The target is an L,D-TPase catalytic domain-containing protein from Paraburkholderia, possibly a single domain of it.

Target sequence: MVWIYKHESHKLYHDDEYITDTGYSGKGEHKDRHSSQYVRDKGPIPVGLYEITAPFPHPKTGRHSMRLNPVAGTSLGGRDGFMIHGDSIKEPGNASNGCIVLHLPYRQQIWNSGDRMLRVEHP

Starting antibody Fv, with heavy chain (HC) and light chain (LC) each numbered sequentially: VH: EVQLVESGGGLVQPGGSLRLSCAASGFTFSDYKMHWVRQAPGKGLEWVSAIRHNGDKTYYADSVKGRFTISRDNSKNTLYLQMNSLRAEDTAVYYCARPLDGYSVSISGLAVWGQGTLVTVSS VL: DIQMTQSPSSLSASVGDRVTITCQASQDSKGPLNWYQQKPGKAPKLLIYDDSKLQTGVPSRFSGSGSGTDFTFTISSLQPEDIATYYCQQSHRGIYTFGQGTKVEIK

Backbone model:
């Protein structure tokens, strides 16, 4: 089974169950914008399939950060280092250069589900 | 060719039991969430139950909770519906159905349907 | 959980007419909304999924739109083969709900 993150709407689904629309990916005018998915350090995480890896404490992004490893056939346009992590306390809404930002309960729900695949899609 | 074939329908008295089967072929059965949908004669569609690809989670309409049990055997490519404590209002054609996407549970409708099997609950 | 109300329950239109069916959810589940066609004696056929996406092989005269609690299904130019009953369906917390159906006939 799979987790799904939508460009534009920033809706998160597990299977066909809506979970939240409070997350984001990217920054500024490029945040969640499909046409910006290859804009380095600003666009959302590119469309494709990713493996969700085990949570860890990250020195900059904080607790329960999870790396997203692209599955073969996913094109990143030369971008890398995508994760799911928490928001910035200091600058809320500006914590992403392309990572998916989600509140902690959702990050825990993802890992505790046992489902390790994330699809980013548009529409 | 993707195919779903239901069997096990028939005439049963109120309070009785039946077990429906749905044989799947032409696709990797263990990749898909599976559903039962019923339709009483001359009436609309009513969703009954769903089961995740590995069987770890099941879902039921309120009208059948506690009486019906969905299950699957991925080694036999078969979906089941055990129906207990049957009532006249359970009289319907029962369809098994599969989502569109084959790699992951997706935000998709029910794209593949069997021909249905008739269950008649009558004294 | 969610109740889905379709309008109208039936309609009659001429070949070439624009046909519109509405579906109203009792609450905004934010879940995907799907549309199905069912001809007598046949299993339902998926036409539109995830609000507005057209299933492969479905003619472009069929479309879906809407958001929140209000959704619309449109046949831009009704054809004789479109005589059927149409259903909307949405999910909420793993529970699927169908609308009661709309029967479409040719005058």
């Amino acid at each position: 089974m799979v987790w799904i993150y939508k460009h534009e709407s920033h809706k998160l689904y597990h299977d066909d169950e809506y979970i939240t629309d409070t997350g984001y990916s990217g920054k500024g005018e490029h945040k969640d914008r499909h046409s910006s998915q290859y804009v380095r350090d600003k666009g959302p995480i590119p469309v494709g399939l990713y493996e969700i890896t085990a949570p860890f404490p990250h020195p900059k992004t904080g607790r329960h950060s999870m790396r997203l490893n692209p599955v073969a056939g996913t094109s990143l346009g030369g971008r890398d280092g995508f994760m799911i992590h928490g928001d910035s306390i200091k600058e809320p809404g500006n914590a992403s250069n392309g990572c998916i930002v989600l509140h902690l309960p959702y990050r825990q729900q993802i890992w505790n589900s046992g489902d390790r695949m994330l699809r980013v899609e548009h529409p | 060719e993707v195919q779903l074939v239901e069997s096990g329908g028939g005439l049963v008295q109120p309070g009785g039991s039946l077990r429906l089967s749905c044989a799947a072929s032409g696709f990797t059965f263990s990749d898909y969430k599976m559903h039962w949908v019923r339709q009483a004669p001359g009436k609309g569609l009513e969703w009954v139950s769903a089961i995740r690809h590995n069987g770890d989670k099941t879902y039921y309409a309120d009208s059948v909770k506690g009486r019906f049990t969905i299950s699957r055997d991925n080694s036999k490519n078969t979906l089941y519906l055990q129906m207990n404590s049957l009532r006249a209002e359970d009289t319907a054609v029962y369809y098994c159905a599969r989502p569109l996407d084959g790699y992951s549970v997706s935000i998709s409708g029910l794209a593949v349907w069997g021909q249905g099997t008739l269950v008649t609950v009558s004294s | 959980d969610i109740q889905m109300t379709q309008s109208p329950s039936s309609l009659s239109a001429s070949v070439g007419d624009r046909v519109t069916i509405t579906c109203q959810a009792s609450q905004d589940s934010k879940g995907p909304l799907n549309w199905y066609q069912q001809k007598p004696g046949k299993a339902p056929k998926l036409l539109i999924y995830d609000d507005s996406k057209l299933q492969t092989g479905v003619p472009s005269r069929f479309s879906g739109s809407g958001s929140g609690t209000d959704f619309t299904f449109t046949i831009s130019s009704l054809q004789p083969e479109d005589i059927a009953t149409y259903y909307c369906q949405q999910s909420h917390r793993g529970i699927y709900t169908f609308g009661q159906g709309t029967k479409v006939e040719i005058k």

All structures and binding outcomes here are computed predictions, with no experimental measurement behind them.

The first variant changes P to H at HC position 99 in CDR-H3, where the proline has no persistent contact with the target. It scores above the starting design and becomes the template, the best design so far, on which the next substitution is made. H99 only grazes target D16, but HC S106 now packs against that residue. Removing the rigid proline may let the loop settle closer to the target.

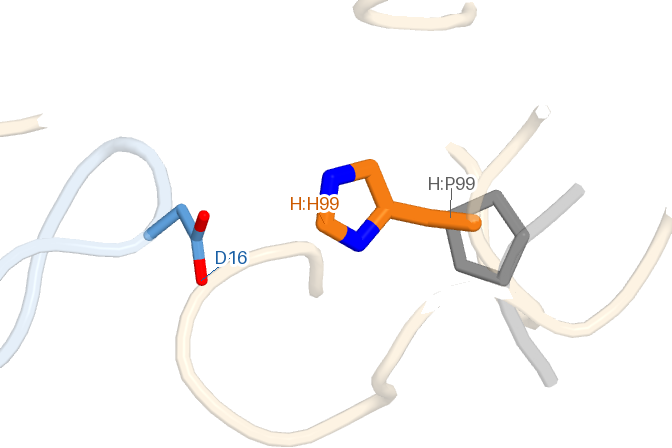
P to H at HC position 99 near target D16, with the old side chain in gray, the new one in orange and target residues in blue. The close-ups each come from a single predicted structure, whose polar contacts are dashed; the discussion ignores those that don't recur across predictions.

At LC position 30 in CDR-L1, K to I replaces a lysine that packs against target Y18, forms a salt bridge with D21 and hydrogen-bonds through its backbone to Y13. The variant scores far below the template and yields no reliable binding pose. Isoleucine lacks the reach and charge of lysine, and its branching close to the backbone could disturb the hydrogen bond.

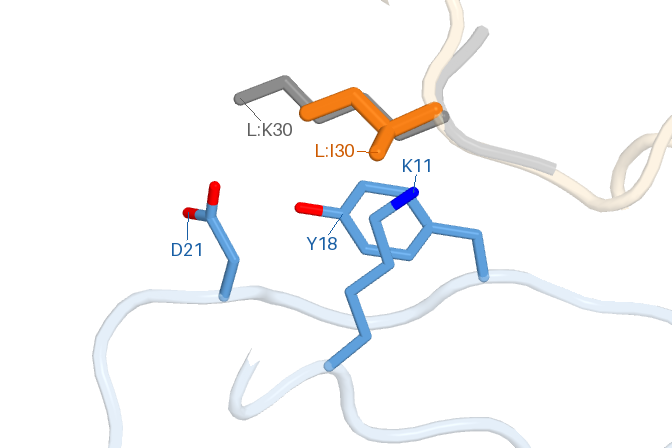
K to I at LC position 30, with target K11, Y18 and D21.

The next substitution is K to N at LC position 53 in CDR-L2. This lysine pairs with target E121 and rests on P123, while lying near the like-charged target K6. The result scores below the template. N53 keeps only the P123 contact, so the salt bridge is probably worth more than relief from the repulsion. Elsewhere, HC I107 gains packing on target Y13, but HC R52 and Y59 lose contacts with D15, and HC S104 loses a hydrogen bond to R119.

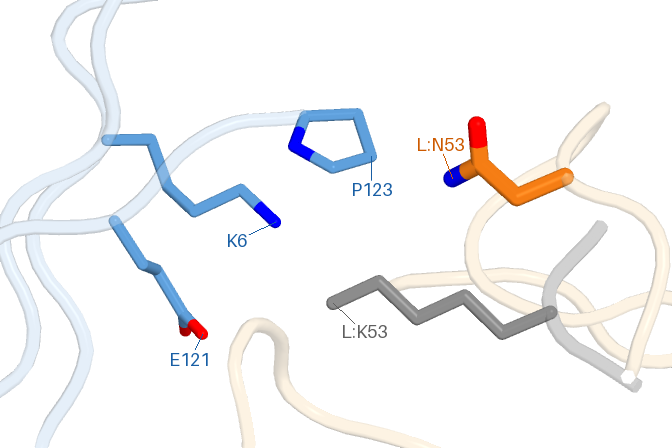
K to N at LC position 53, with target K6, E121 and P123.

One variant combines R to N at HC position 52 with Y to F at HC position 103. R52, in CDR-H2, forms salt bridges with target D15 and D115, while Y103, in CDR-H3, packs on target V2 and shares a backbone hydrogen bond with it. Together they score far below the template, and no pose is modelled with confidence. Losing the positive charge between the aspartates is the likelier cause, although the pairing leaves this unresolved.

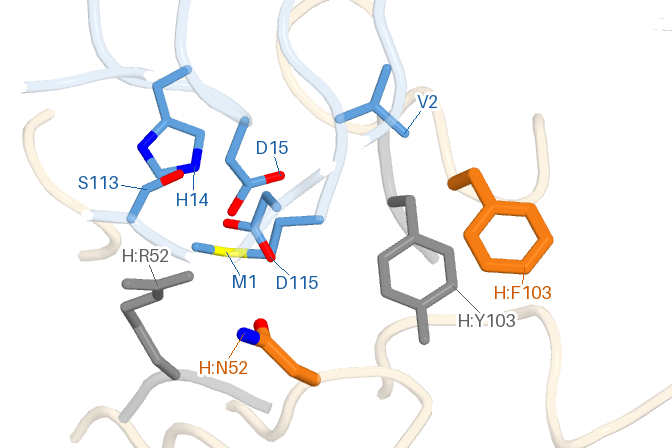
R to N at HC position 52 and Y to F at HC position 103, with target M1, V2, H14, D15, S113 and D115.

Y to E at HC position 59 alters a CDR-H2 tyrosine that hydrogen-bonds to target D15. This variant scores below the template. E59 finds no lasting partner and HC R52 stops packing on D15, although HC I107 picks up target Y13. A carboxylate in place of a hydrogen-bond donor is likely to be repelled by this acidic surface.

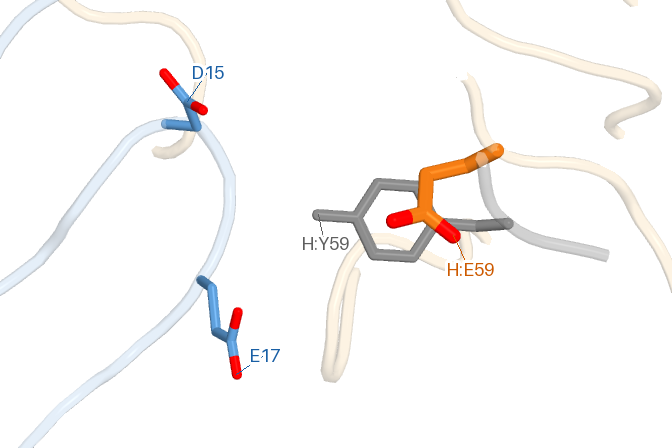
Y to E at HC position 59, with target D15 and E17.

Two CDR-H3 substitutions come together, V to G at HC position 105 and I to M at HC position 107. The valine lies against target M1 and D16, and the isoleucine against I4 and K6. The pair scores above the template, and both are carried forward. G105 just brushes target D15, M107 packs on I4 and Y13, and HC S106 gains D15, while HC S104 gives up its hydrogen bond to R119. A more pliable loop and an unbranched hydrophobic side chain may fit these target strands better, but neither change can be credited alone.

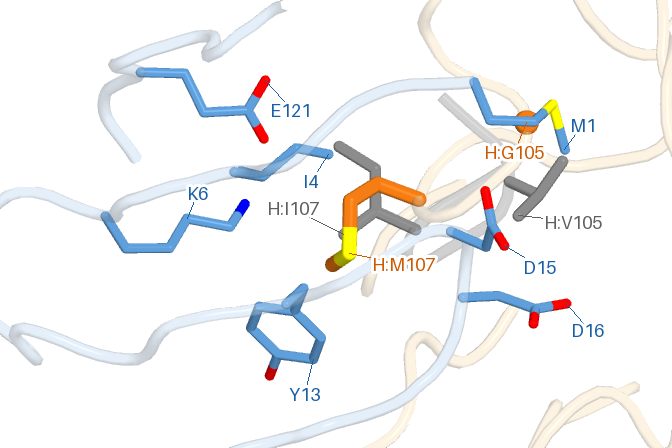
V to G at HC position 105 and I to M at HC position 107, with target M1, I4, K6, Y13, D15, D16 and E121.

In the LC, D to N at position 50 is paired with R to N at position 93. D50, in CDR-L2, forms a salt bridge with target K6 close to the like-charged E121, and R93, in CDR-L3, packs on target E17. The variant scores far below the template. Both asparagines make only marginal contact, and LC K53 also loses its salt bridge to E121. Disruption of the charge network around target K6 and E121 is a plausible cause, though the loss of R93 may contribute.

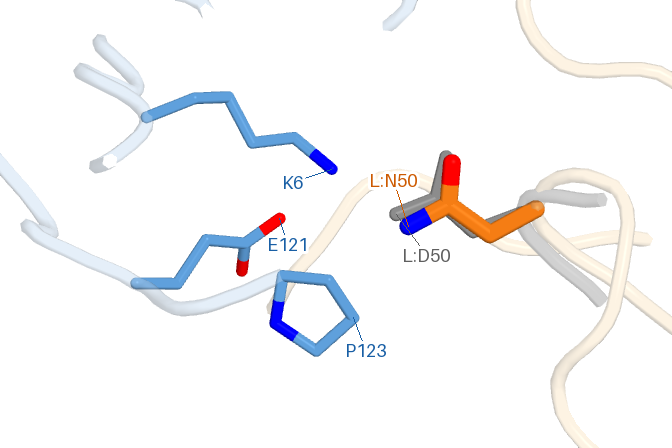
D to N at LC position 50, with target K6, E121 and P123.

Y to D at HC position 103 replaces a tyrosine that, in the current template, only skims target V2 and R119. The variant scores about level with the template and is not kept. D103 still grazes V2, and HC K33 loses its packing on target M1. The ring appears to contribute little in this loop arrangement.

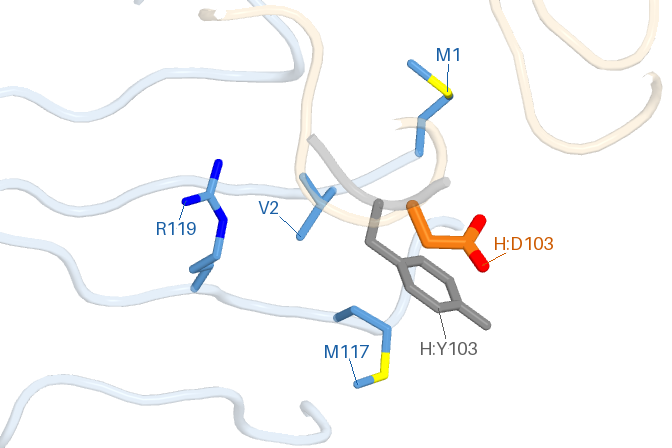
Y to D at HC position 103, with target M1, V2, M117 and R119.

D to E at LC position 50 lengthens the acidic side chain that pairs with target K6 beside E121. The outcome is essentially unchanged, and the template stays. E50 preserves both the salt bridge and the nearness to E121, while HC K33 comes off target M1. Charge seems to matter more here than exact length.

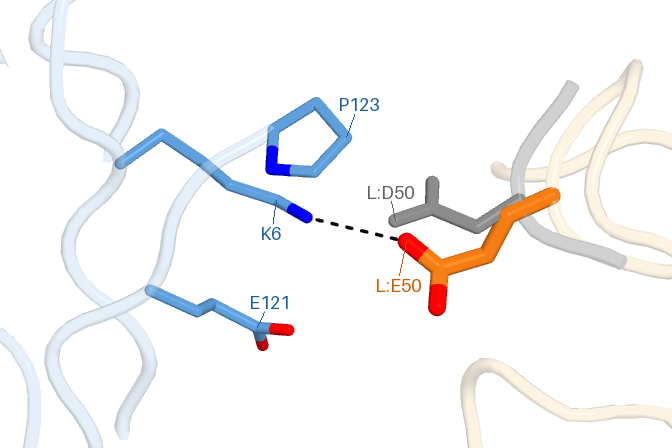
D to E at LC position 50, with target K6, E121 and P123.

The next variant carries K to Y at HC position 33 in CDR-H1 and H to Y at HC position 53 in CDR-H2. Both original residues pack on target M1, and K33 also forms a salt bridge with D16. It scores far below the template, with no dependable pose. The lost charge, crowding of the target's N-terminus by the larger rings, or both could be responsible.

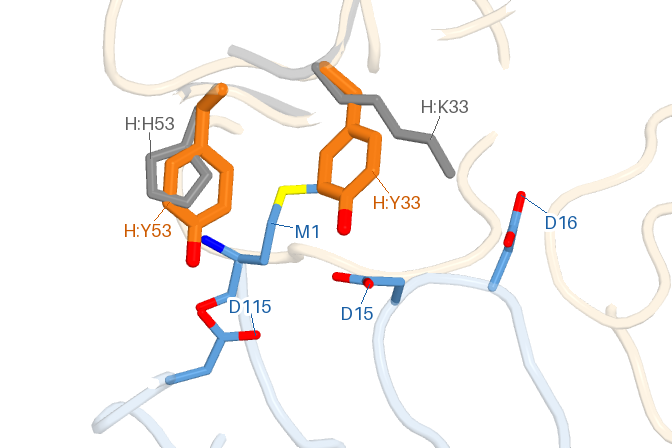
K to Y at HC position 33 and H to Y at HC position 53, overlaid on the template's pose, with target M1, D15, D16 and D115.

At LC position 30, K to V replaces the lysine that now rests on target Y18 and makes the backbone hydrogen bond to Y13. Like isoleucine, valine scores far below the template and leaves the pose uncertain. Since this template has no salt bridge to target D21, loss of that bridge cannot explain both results. Poorer packing on Y18 or an altered backbone would fit both.

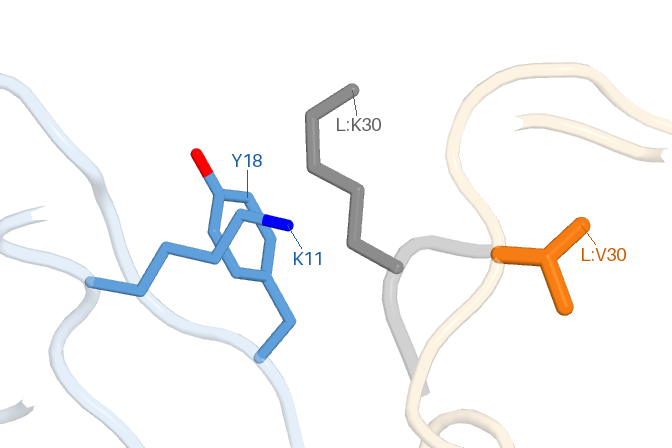
K to V at LC position 30, overlaid on the template's pose, with target K11 and Y18.

S to V at HC position 106 changes a CDR-H3 residue that sits against target D15 and D16. The variant scores on a par with the template, which is retained. V106 makes the same contacts, and HC S104 recovers its hydrogen bond to target R119. Either small side chain seems to fit.

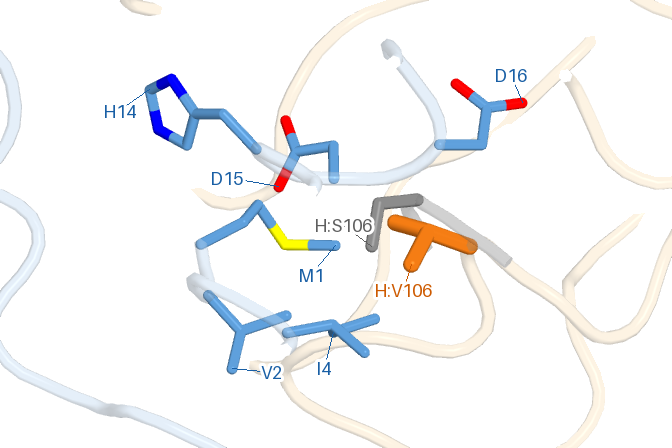
S to V at HC position 106, with target M1, V2, I4, H14, D15 and D16.

The substitution S to R at HC position 104 affects a CDR-H3 serine packed against target R119. This variant scores above the template and replaces it. R104 reaches target L49, HC Y103 regains its backbone hydrogen bond with V2, and HC S106 hydrogen-bonds to E121. Packing on target M1 passes from HC K33, R52 and H53 to HC H99. Arginine makes no salt bridge here, so the gain probably comes from its long aliphatic stem and the repositioned loop.

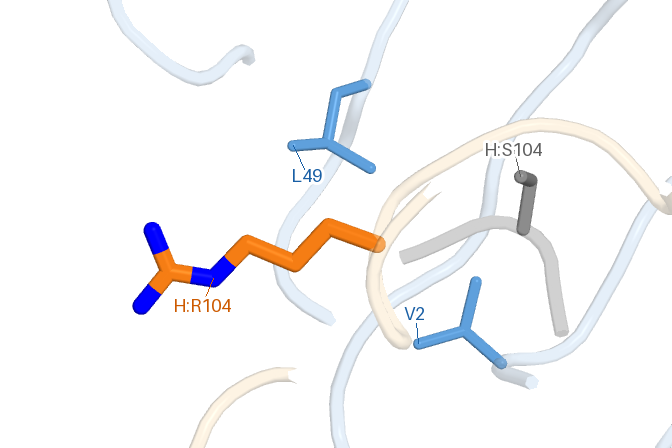
S to R at HC position 104, with the earlier binder overlaid on the variant's pose and target V2 and L49 shown.

R to S at HC position 52 removes the arginine paired with target D115. On its own, this substitution scores far below the template. S52 has no stable contact, and HC Y59, H99 and Y103 lose interactions with target D15, M1 and V2, respectively. New contacts from HC K57 to M1 and from LC P32 and S91 to D16 do not compensate. Together with the earlier asparagine variant, this suggests that a long, positive side chain anchors the HC here.

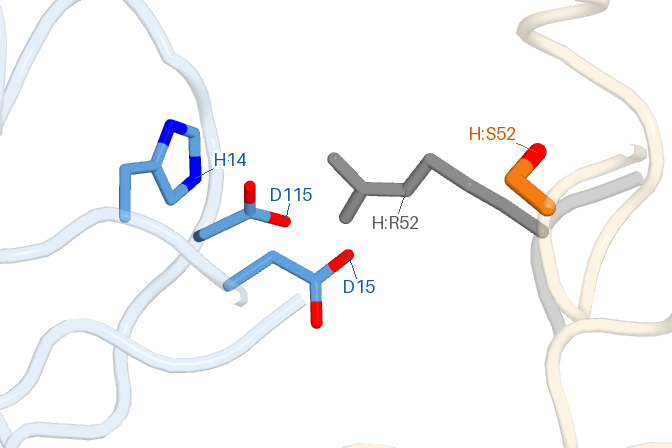
R to S at HC position 52, with target H14, D15 and D115.

Y to G at HC position 103 is combined with G to V at HC position 105, a return to the starting residue. Y103 holds target V2 through packing and a backbone hydrogen bond, while G105 lightly touches M1, I4 and R119. The combination scores below the template. G103 keeps only faint contact with M1 and V2, and V105 packs on R119. HC K33 switches from target D15 to D16, HC Y59 releases D15 as HC S106 meets it, and HC H53 replaces H99 on M1. Either substitution might unsettle the loop's alignment with V2.

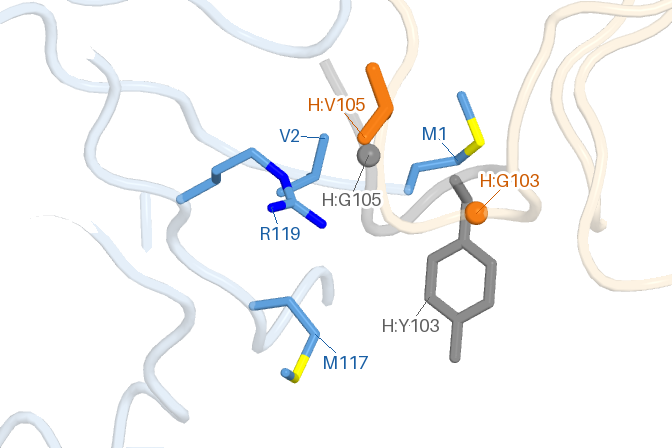
Y to G at HC position 103 and G to V at HC position 105, with target M1, V2, M117 and R119.

At LC position 91 in CDR-L3, S to K replaces a serine in slight contact with target D16. The variant scores far below the template and gives no trustworthy pose. The charge would complement D16, so the likely difficulty is a lack of room for lysine.

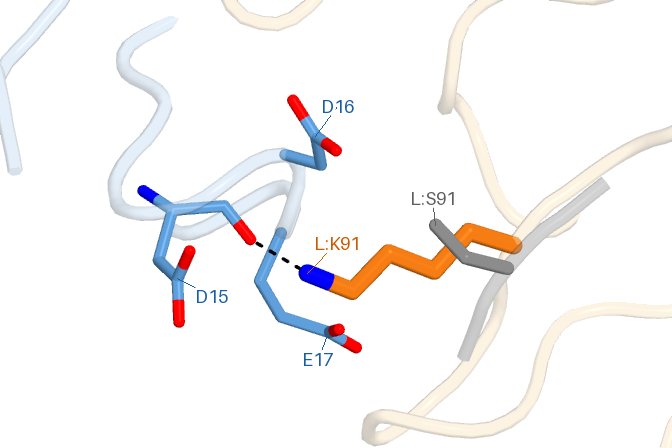
S to K at LC position 91, with target D15, D16 and E17.

P to Q at LC position 32 changes a CDR-L1 proline that also just reaches target D16. It too scores far below the template. Q32 has no consistent contact, HC M107 leaves target I4 and Y13, and HC H99 leaves M1, although HC K33 gains a salt bridge to D16 and HC S106 packs on I4. The proline may act indirectly, shaping CDR-L1 so that CDR-H3 can seat against the target.

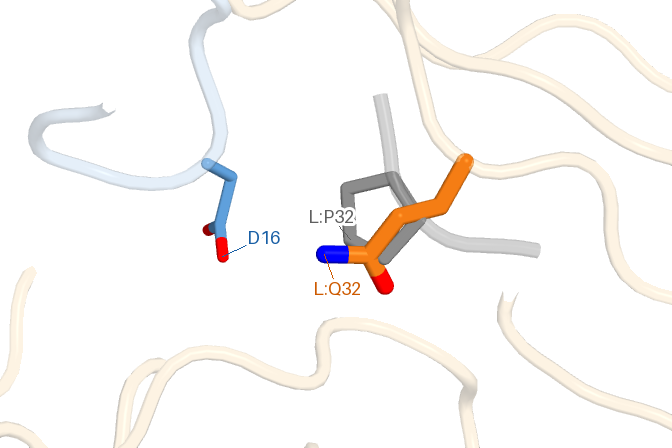
P to Q at LC position 32, with target D16.

The best design overall carries four HC substitutions, all in CDR-H3: P to H at position 99, S to R at 104, V to G at 105 and I to M at 107. Its LC is unchanged. It scores far above the starting design, and its interface is predicted with confidence.

Final sequence: VH: EVQLVESGGGLVQPGGSLRLSCAASGFTFSDYKMHWVRQAPGKGLEWVSAIRHNGDKTYYADSVKGRFTISRDNSKNTLYLQMNSLRAEDTAVYYCARHLDGYRGSMSGLAVWGQGTLVTVSS VL: DIQMTQSPSSLSASVGDRVTITCQASQDSKGPLNWYQQKPGKAPKLLIYDDSKLQTGVPSRFSGSGSGTDFTFTISSLQPEDIATYYCQQSHRGIYTFGQGTKVEIK

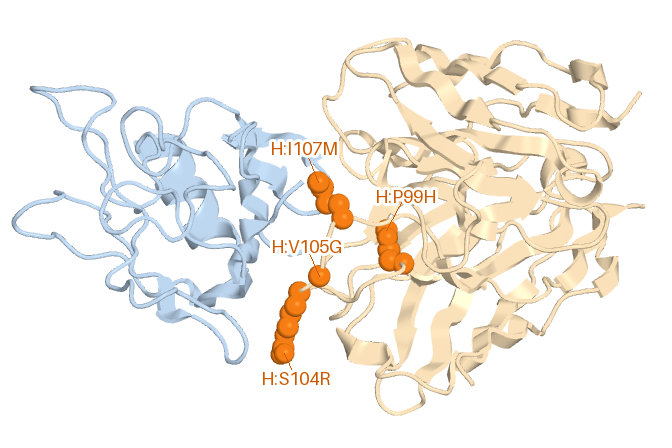
The whole final complex, with the target in pale blue, the binder in pale orange and side chains that differ from the start as orange spheres.

For this target, the predictions favor positive charges and hydrogen-bond donors facing its acidic loop residues. HC R52 pairs with target D115, HC K33 and Y59 engage D15, and LC Y96 hydrogen-bonds to D16. At target K6 and E121 they favor complementary charges, with D or E at LC position 50 and K at 53. LC position 30 is best served by lysine, with its stem on target Y18 and its backbone bonded to Y13.

CDR-H3 supplies much of the modelled packing: HC H99 on target M1, Y103 on V2, R104 on L49, and M107 on I4, Y13 and D16. Long, flexible side chains appear to suit HC positions 104 and 107, the latter tested only alongside glycine at 105, while 106 accepts serine or valine. The predictions disfavor short neutral residues at HC position 52, an acid at HC 59, branched hydrophobic residues at LC 30 and asparagine at LC 53. They also argue against enlarging LC S91 or P32, which make little direct contact but appear to support the fit around them.